# Fitting a minibinder to a pyridoxamine 5'-phosphate oxidase family protein

How can a small helical protein hold a surface that mixes charges of both signs, greasy side chains and exposed backbone? Each of these groups asks for a different partner, and any polar group the binder covers must give up some of its water. That is the problem at this site on a Streptomyces protein of the pyridoxamine 5'-phosphate oxidase family.

The target's sequence: MSQNDAFRSLDRQECLRLLSKVAVGRVVYTRQALPAVLPINFSLDTDASVLLCTSPDSDLVRAIDGVVVAFEADEFDAATRSGWSVVVTGRATVVTEPAEHERLSQDGPMSWMPLQEAVYVRIESEMVTGRELNGARARGNP

The 78-residue starting binder: SAEDEAFLKARAQLDADEQKAGLIAMKRRVKRLRKQIDRKLAEGDLDSPELRALKAEFDQKNDLKANMFVINLDKIAQ

In silico complex, binder last:
Amino acid sequence: MSQNDAFRSLDRQECLRLLSKVAVGRVVYTRQALPAVLPINFSLDTDASVLLCTSPDSDLVRAIDGVVVAFEADEFDAATRSGWSVVVTGRATVVTEPAEHERLSQDGPMSWMPLQEAVYVRIESEMVTGRELNGARARGNP
Amino acid sequence: SAEDEAFLKARAQLDADEQKAGLIAMKRRVKRLRKQIDRKLAEGDLDSPELRALKAEFDQKNDLKANMFVINLDKIAQ
């Protein structure tokens, strides 16, 4: 079975649609010259930027403010061997404007762990790439 | 004319604003459904008819939200 039958590249719109359906992904960044990966709650803002919610104590905030990072989310079903993955690459900035912070406290991502004071990070959706896997259905009855 | 173009642009912006407001409202609706599901899980409810109904409504509304999100992105890109 060829790789092209099982995998399909997704365009920007398809990628963003899929991202909008899930609430957890992984931010991928550089910390002390090494790759770091942190699972984190997120949502998409109406402009398609990725919004992260974390604690003020997190060294993630210090490590990624003003830096280009990657963000990945996916959803797979092992029984059907199908699913998708999407990567967003773009500049991360800490949300400091009080009006934006207030809006995000109401409309933005919710941490699954309680936070007394949330800090929000925005990742611009400068580059968005994704793949879809259609495993058992693609191999089964065409 | 420049005046006709300005009028059409203003009308298109109004339409885009209305779609953005609808998307925000749907995002809030989906968030409320997620909270209801989370509350049931925290209470130890793992497989009740009520939880199954909440999950089904969440899936339906979350899919609608995703469709509305794509439509809103198309308006922004213009």

The binder meets the target through its second and third helices. Each mutant is built from, and compared with, the best design so far, called the baseline. All structures and binding effects here are model predictions, and experiments might show otherwise.

## N62D and I76E

Are N62D and I76E together expected to raise or lower affinity? They are expected to lower it. In the baseline, the binder's Asn62 rests against the target's Lys21 and hydrogen-bonds to its backbone, while Ile76 only grazes the target's Thr46 and Asp47. The mutant has no reliable placement. Glu76 might repel Asp47, but either edit could be responsible.

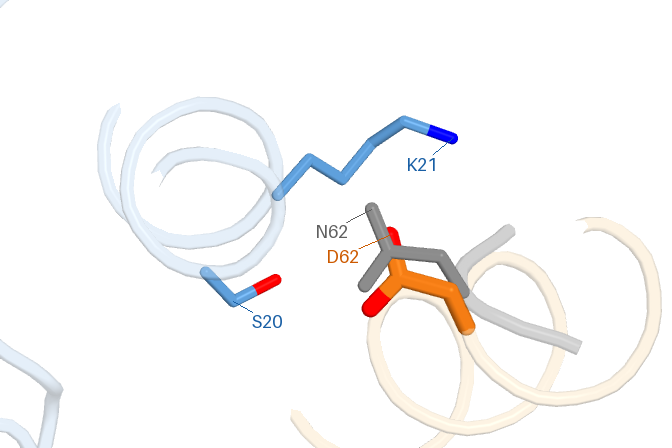
N62D near the target's Ser20 and Lys21, with the old side chain gray, the new one orange and target residues blue. Here and below, any dashes link polar atoms that lie close in one sampled model; only those that persist from model to model count as bonds in the text.

## F69T

Would the binder bind better or worse after F69T? Worse, the prediction says. The binder's Phe69, on helix 3, lies against the target's Leu16, Ser20, Leu44, Thr46 and Ala48. Threonine is probably too small and polar to cover this patch, though the mutant's position is too uncertain to confirm that.

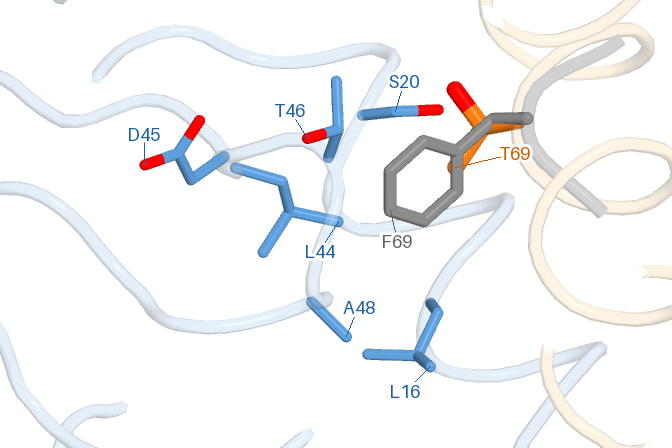
F69T among the target's Leu16, Ser20, Leu44, Thr46 and Ala48.

## F69N and V70Y

Do F69N and V70Y make the binder bind better? No, predicted binding falls. Besides losing the Phe69 ring, the binder trades Val70, which touches the target's Gln13 and Arg17, for a bulky tyrosine. No dependable binding mode emerges. The missing ring is a plausible cause, given F69T.

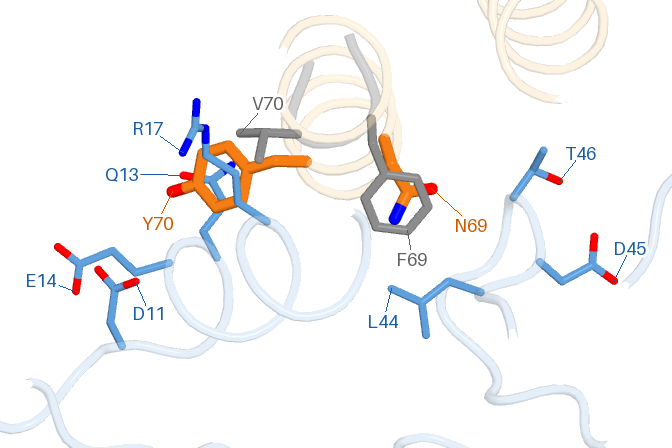
F69N and V70Y overlaid on the baseline pose, near the target's Gln13, Arg17, Leu44 and Thr46.

## N62H and N67H

Is binding preserved with N62H and N67H? No, it is predicted to weaken. The binder's Asn62 and Asn67 hydrogen-bond to the target's Lys21 backbone and Arg17, respectively. Histidine rings may not reproduce that geometry, but the new contacts cannot be read with confidence.

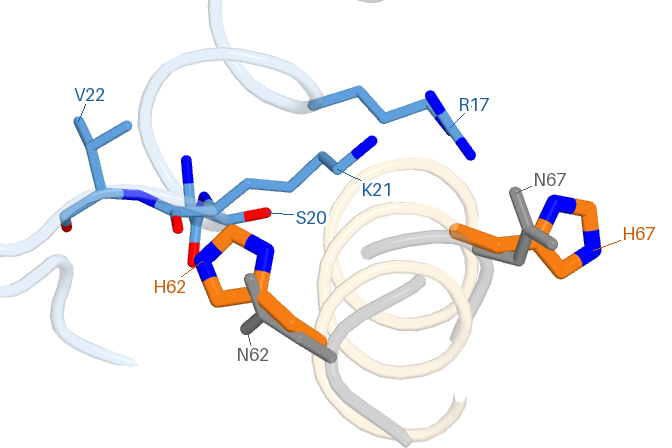
N62H and N67H overlaid on the baseline pose, beside the target's Arg17 and Lys21.

## L23I and N62R

Would L23I and N62R leave the binder binding any differently? Yes, more weakly in the model, with no settled orientation. The binder's Leu23, on helix 2, leans on the target's Thr46, and isoleucine changes its branching. Arg62 brings positive charge toward the target's Lys21. Either could be costly.

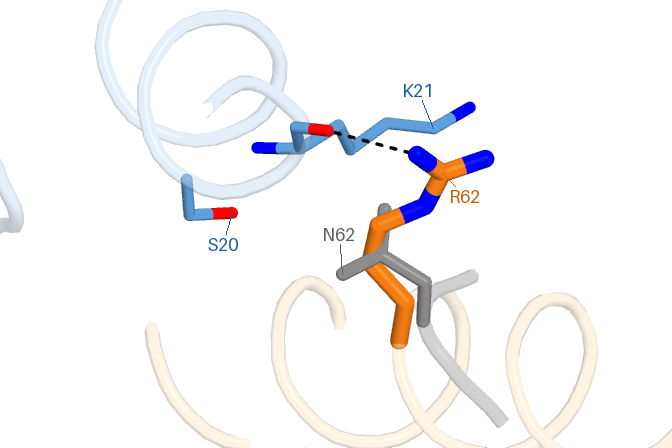
N62R beside the target's Ser20 and Lys21.

## N67Y and F69Q

Should N67Y and F69Q enhance or reduce affinity? The prediction is a reduction. They replace the binder's hydrogen-bond partner for the target's Arg17 and its ring against Leu16 and Leu44. The resulting pose is uncertain, but polar glutamine seems a poor substitute on that largely nonpolar patch.

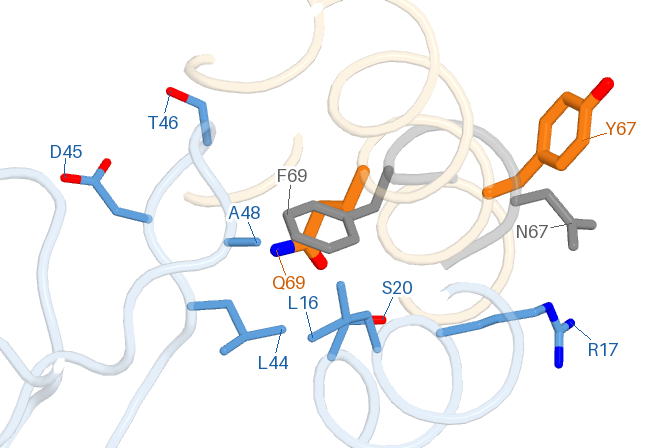
N67Y and F69Q overlaid on the baseline pose, with the target's Leu16, Arg17, Leu44 and Thr46.

## L23M and K27R

Is binding better or worse after L23M and K27R? Apparently worse, as modelled. On helix 2, the binder's Leu23 touches the target's Thr46, and Lys27 hydrogen-bonds to the target's Leu44 backbone. Both edits are conservative, yet the mutant finds no clear seat. Shape may matter here as well as chemistry.

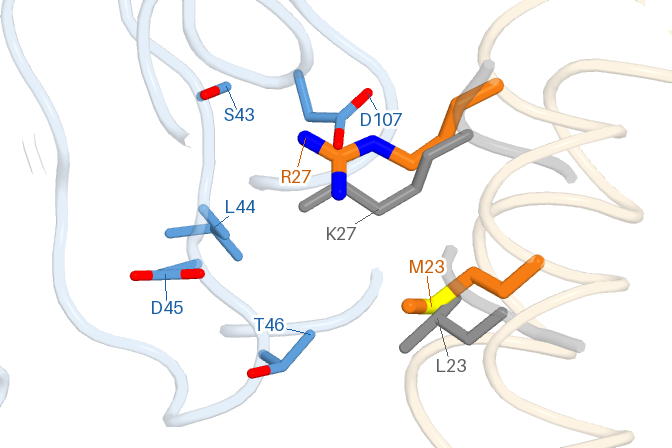
L23M and K27R near the target's Leu44, Thr46 and Asp107.

## K27P

Does K27P improve binding? No, computed binding goes down. Proline cannot donate the hydrogen bond that the binder's Lys27 gives the target's Leu44 backbone, and it tends to kink helices. With the placement in doubt, these explanations cannot be separated.

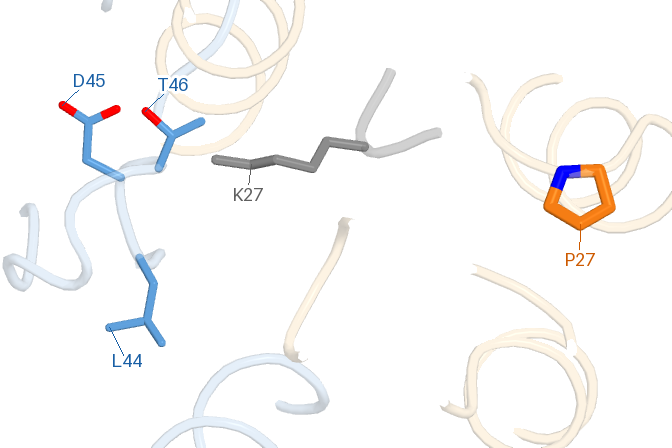
K27P overlaid on the baseline pose, next to the target's Leu44, Asp45 and Thr46.

## L23S

Does binding hold up with L23S? No, it is expected to decline. Serine lacks the nonpolar bulk that the binder's Leu23 sets against the target's Thr46. Losing that contact, or support within the binder, may explain why no trustworthy pose appears.

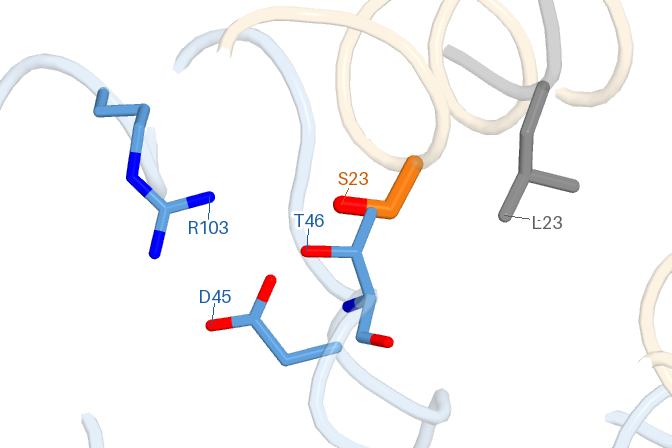
L23S overlaid on the baseline pose, with the target's Asp45, Thr46 and Arg103.

## N67D

Would the N67D mutant bind any differently? Yes, it is predicted to bind far more strongly. The hydrogen bond from the binder's Asn67 to the target's Arg17 becomes a salt bridge. Aspartate has nearly the same shape, so it probably adds charge attraction without demanding extra room. N67D joins the baseline.

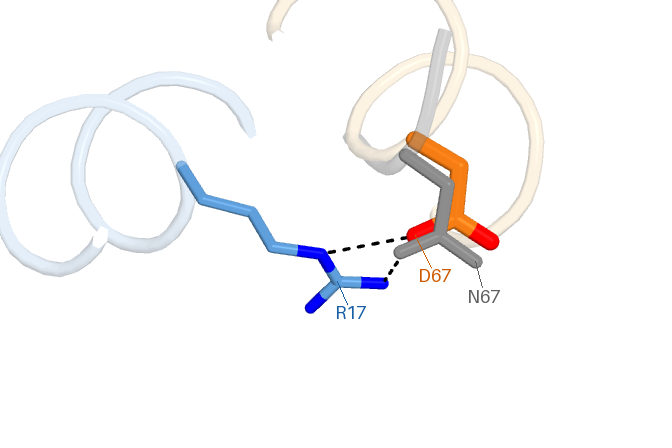
N67D facing the target's Arg17.

## K27M and E57D

Are K27M and E57D expected to help or hurt affinity? They are expected to hurt it greatly, and the docking becomes unreliable. Methionine lacks the amino group that links the binder's Lys27 to the target's Leu44 backbone. The binder's Glu57 has no lasting target contact, so K27M is the likelier cause, though it is not tested alone.

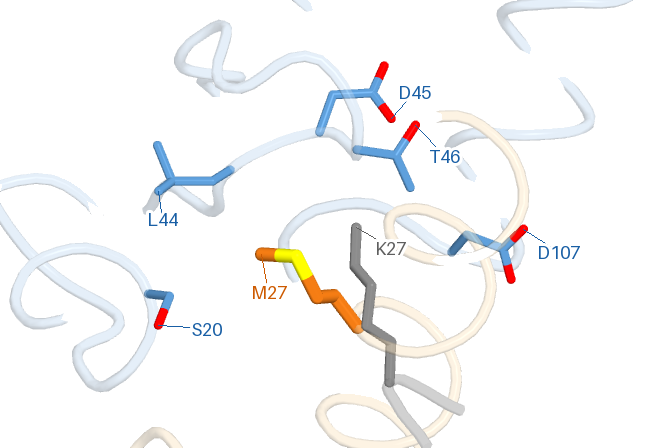
K27M overlaid on the baseline pose, near the target's Leu44, Thr46 and Asp107.

## N62W and V70D

Would the binder hold the target more tightly or more loosely after N62W and V70D? Neither, as predicted binding is similar. The binder's Trp62 keeps its contacts with the target's Lys21 and spreads onto Val22 and Ala23. Asp70 forms a salt bridge with the target's Arg17 but gives up Val70's contact with Gln13.

Elsewhere, the binder's Ile24, Lys27 and Arg28 gain contacts with the target's Thr46, Asp107 and Gln106, respectively. However, the salt bridges from its Arg28 to Asp107 and Asp63 to Lys21 disappear, as does its Lys31 bond to the Gln106 backbone. Gains and losses seem to cancel, and the baseline stays.

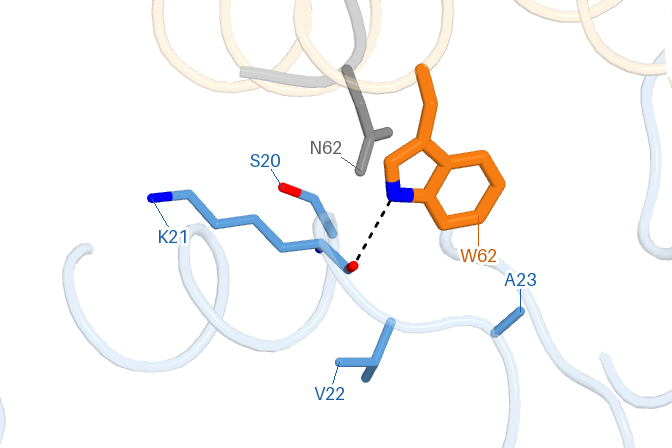
N62W alongside the target's Lys21, Val22 and Ala23.

## L23S and K31E

Do L23S and K31E strengthen binding? No, predicted binding drops sharply and no convincing pose remains. The binder's Lys31, on helix 2, hydrogen-bonds to the backbone of the target's Ser105, Gln106 and Gly108 and rests on Met110. Glutamate cannot donate those bonds and may repel the target's Asp107. L23S is unfavorable on its own in the starting design, so both may contribute.

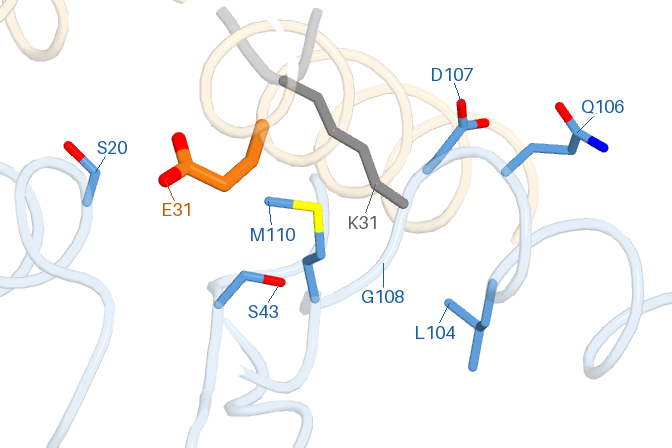
K31E overlaid on the baseline pose, by the target's Gln106, Asp107, Gly108 and Met110.

## R11F and I76K

Is binding preserved with R11F and I76K? It is preserved and greatly improved in the prediction. Where the binder's Ile76 only skims the target's Thr46 and Asp47, Lys76 hydrogen-bonds to the Thr46 backbone. The binder's Asn72 loses its own bond to that backbone, and Leu73 leaves the target's Leu16.

Position 11, on the binder's helix 1, has no persistent target contact before or after. These contacts do not fully explain so large a gain, and neither edit can take sole credit. Both enter the baseline.

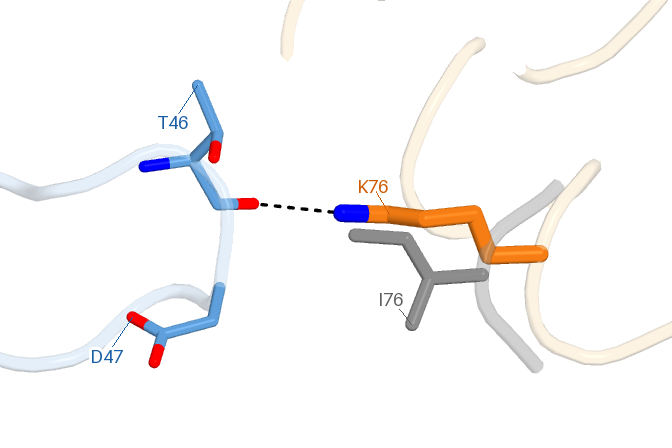
I76K beside the target's Thr46 and Asp47.

## K76Q

Would K76Q change how well the binder binds? No, computed binding is essentially the same. The binder's Gln76 keeps the hydrogen bond to the target's Thr46 backbone, suggesting that a long, flexible donor suffices without a positive charge. The baseline keeps Lys76.

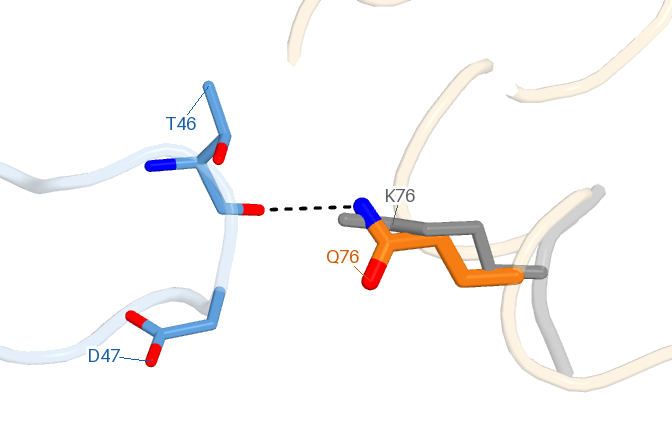
K76Q next to the target's Thr46 and Asp47.

## K27V and R28S

Should K27V and R28S raise or lower affinity? They are expected to lower it greatly. The binder loses Lys27's bond to the target's Leu44 backbone and Arg28's salt bridge with Asp107. Neither replacement holds a contact, probably for lack of reach and charge. The binder's Lys31 also releases the target's Gln106 backbone and Phe69 leaves Leu16, while Leu73 newly touches Asp47.

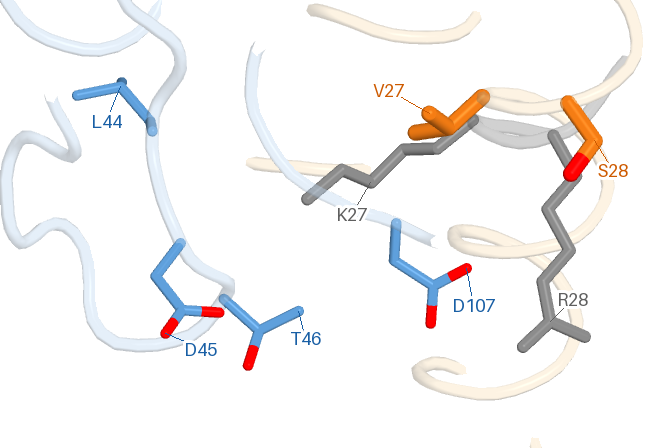
K27V and R28S opposite the target's Leu44, Thr46 and Asp107.

## K31Y

Would the binder do better or worse with K31Y? Worse, by prediction. The binder's Tyr31 still lies against the target's Met110, and Leu73 picks up a contact with the target's Asp47, but the hydrogen bond to the Gln106 backbone is gone. Covering Met110 appears to be only part of lysine's job.

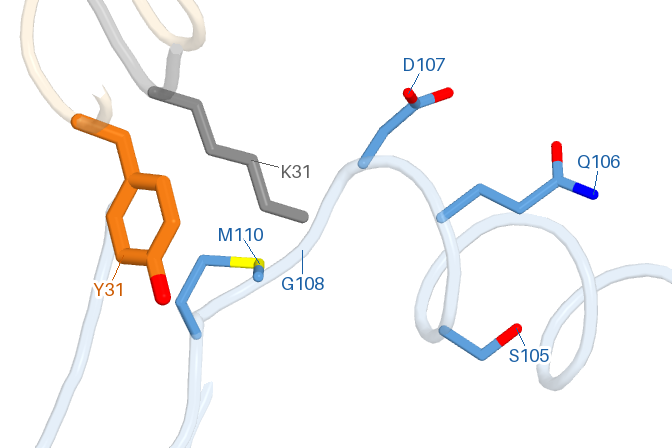
K31Y with the target's Gln106, Gly108 and Met110.

## N62E and K76H

Do N62E and K76H make the binder bind better? No, modelled binding is much weaker. The binder's Glu62 touches the target's Lys21 but loses Asn62's hydrogen bond to its backbone, and forms no salt bridge. His76 no longer holds the target's Thr46 backbone. Both lost bonds plausibly matter, in unknown proportions.

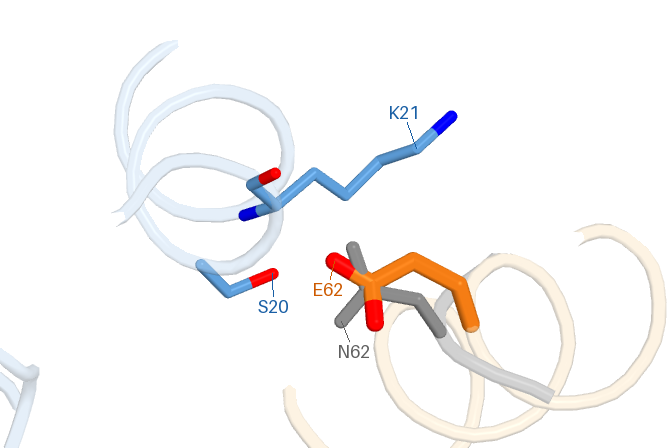
N62E by the target's Ser20 and Lys21.

## What does this target want from a binder?

The best design carries R11F, N67D and I76K. It has a confidently modelled interface and is predicted to bind far better than the starting binder.

Its sequence: SAEDEAFLKAFAQLDADEQKAGLIAMKRRVKRLRKQIDRKLAEGDLDSPELRALKAEFDQKNDLKADMFVINLDKKAQ

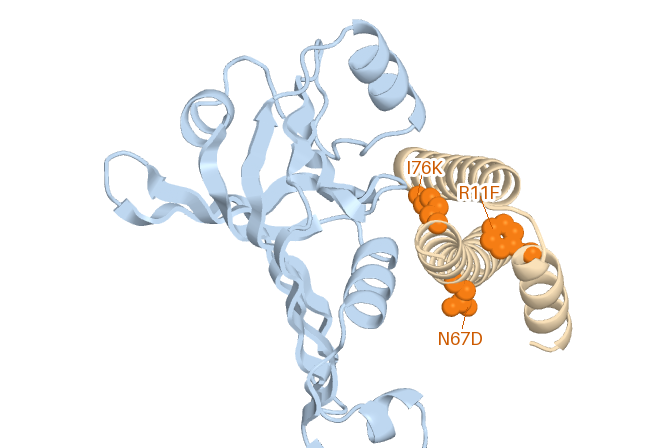
The whole final complex, with the target pale blue, the binder pale orange and the side chains that differ from the start as orange spheres.

On the binder's helix 3, the predictions favor a large nonpolar ring, Phe69, against the target's Leu16, Leu44 and Ala48. Beside it they favor acids facing the target's basic residues: Asp67 pairs with Arg17, and Asp63 with Arg17 and Lys21. On helix 2, they favor keeping Leu23, along with Arg28 opposite the target's Asp107.

They also favor side chains that donate hydrogen bonds to the target's backbone: Lys27 to Leu44, Lys31 to Gln106, lysine or glutamine at 76 to Thr46, and Asn62 to Lys21. Tryptophan keeps that last bond in the mutant that also carries V70D.

The predictions argue against smaller polar residues at binder positions 23 and 69, replacing Lys27 or Lys31, and trading a backbone hydrogen bond for mere contact. Acids at 62 appear only in paired edits with weaker predicted binding, so an opposite charge nearby is no guarantee of a gain.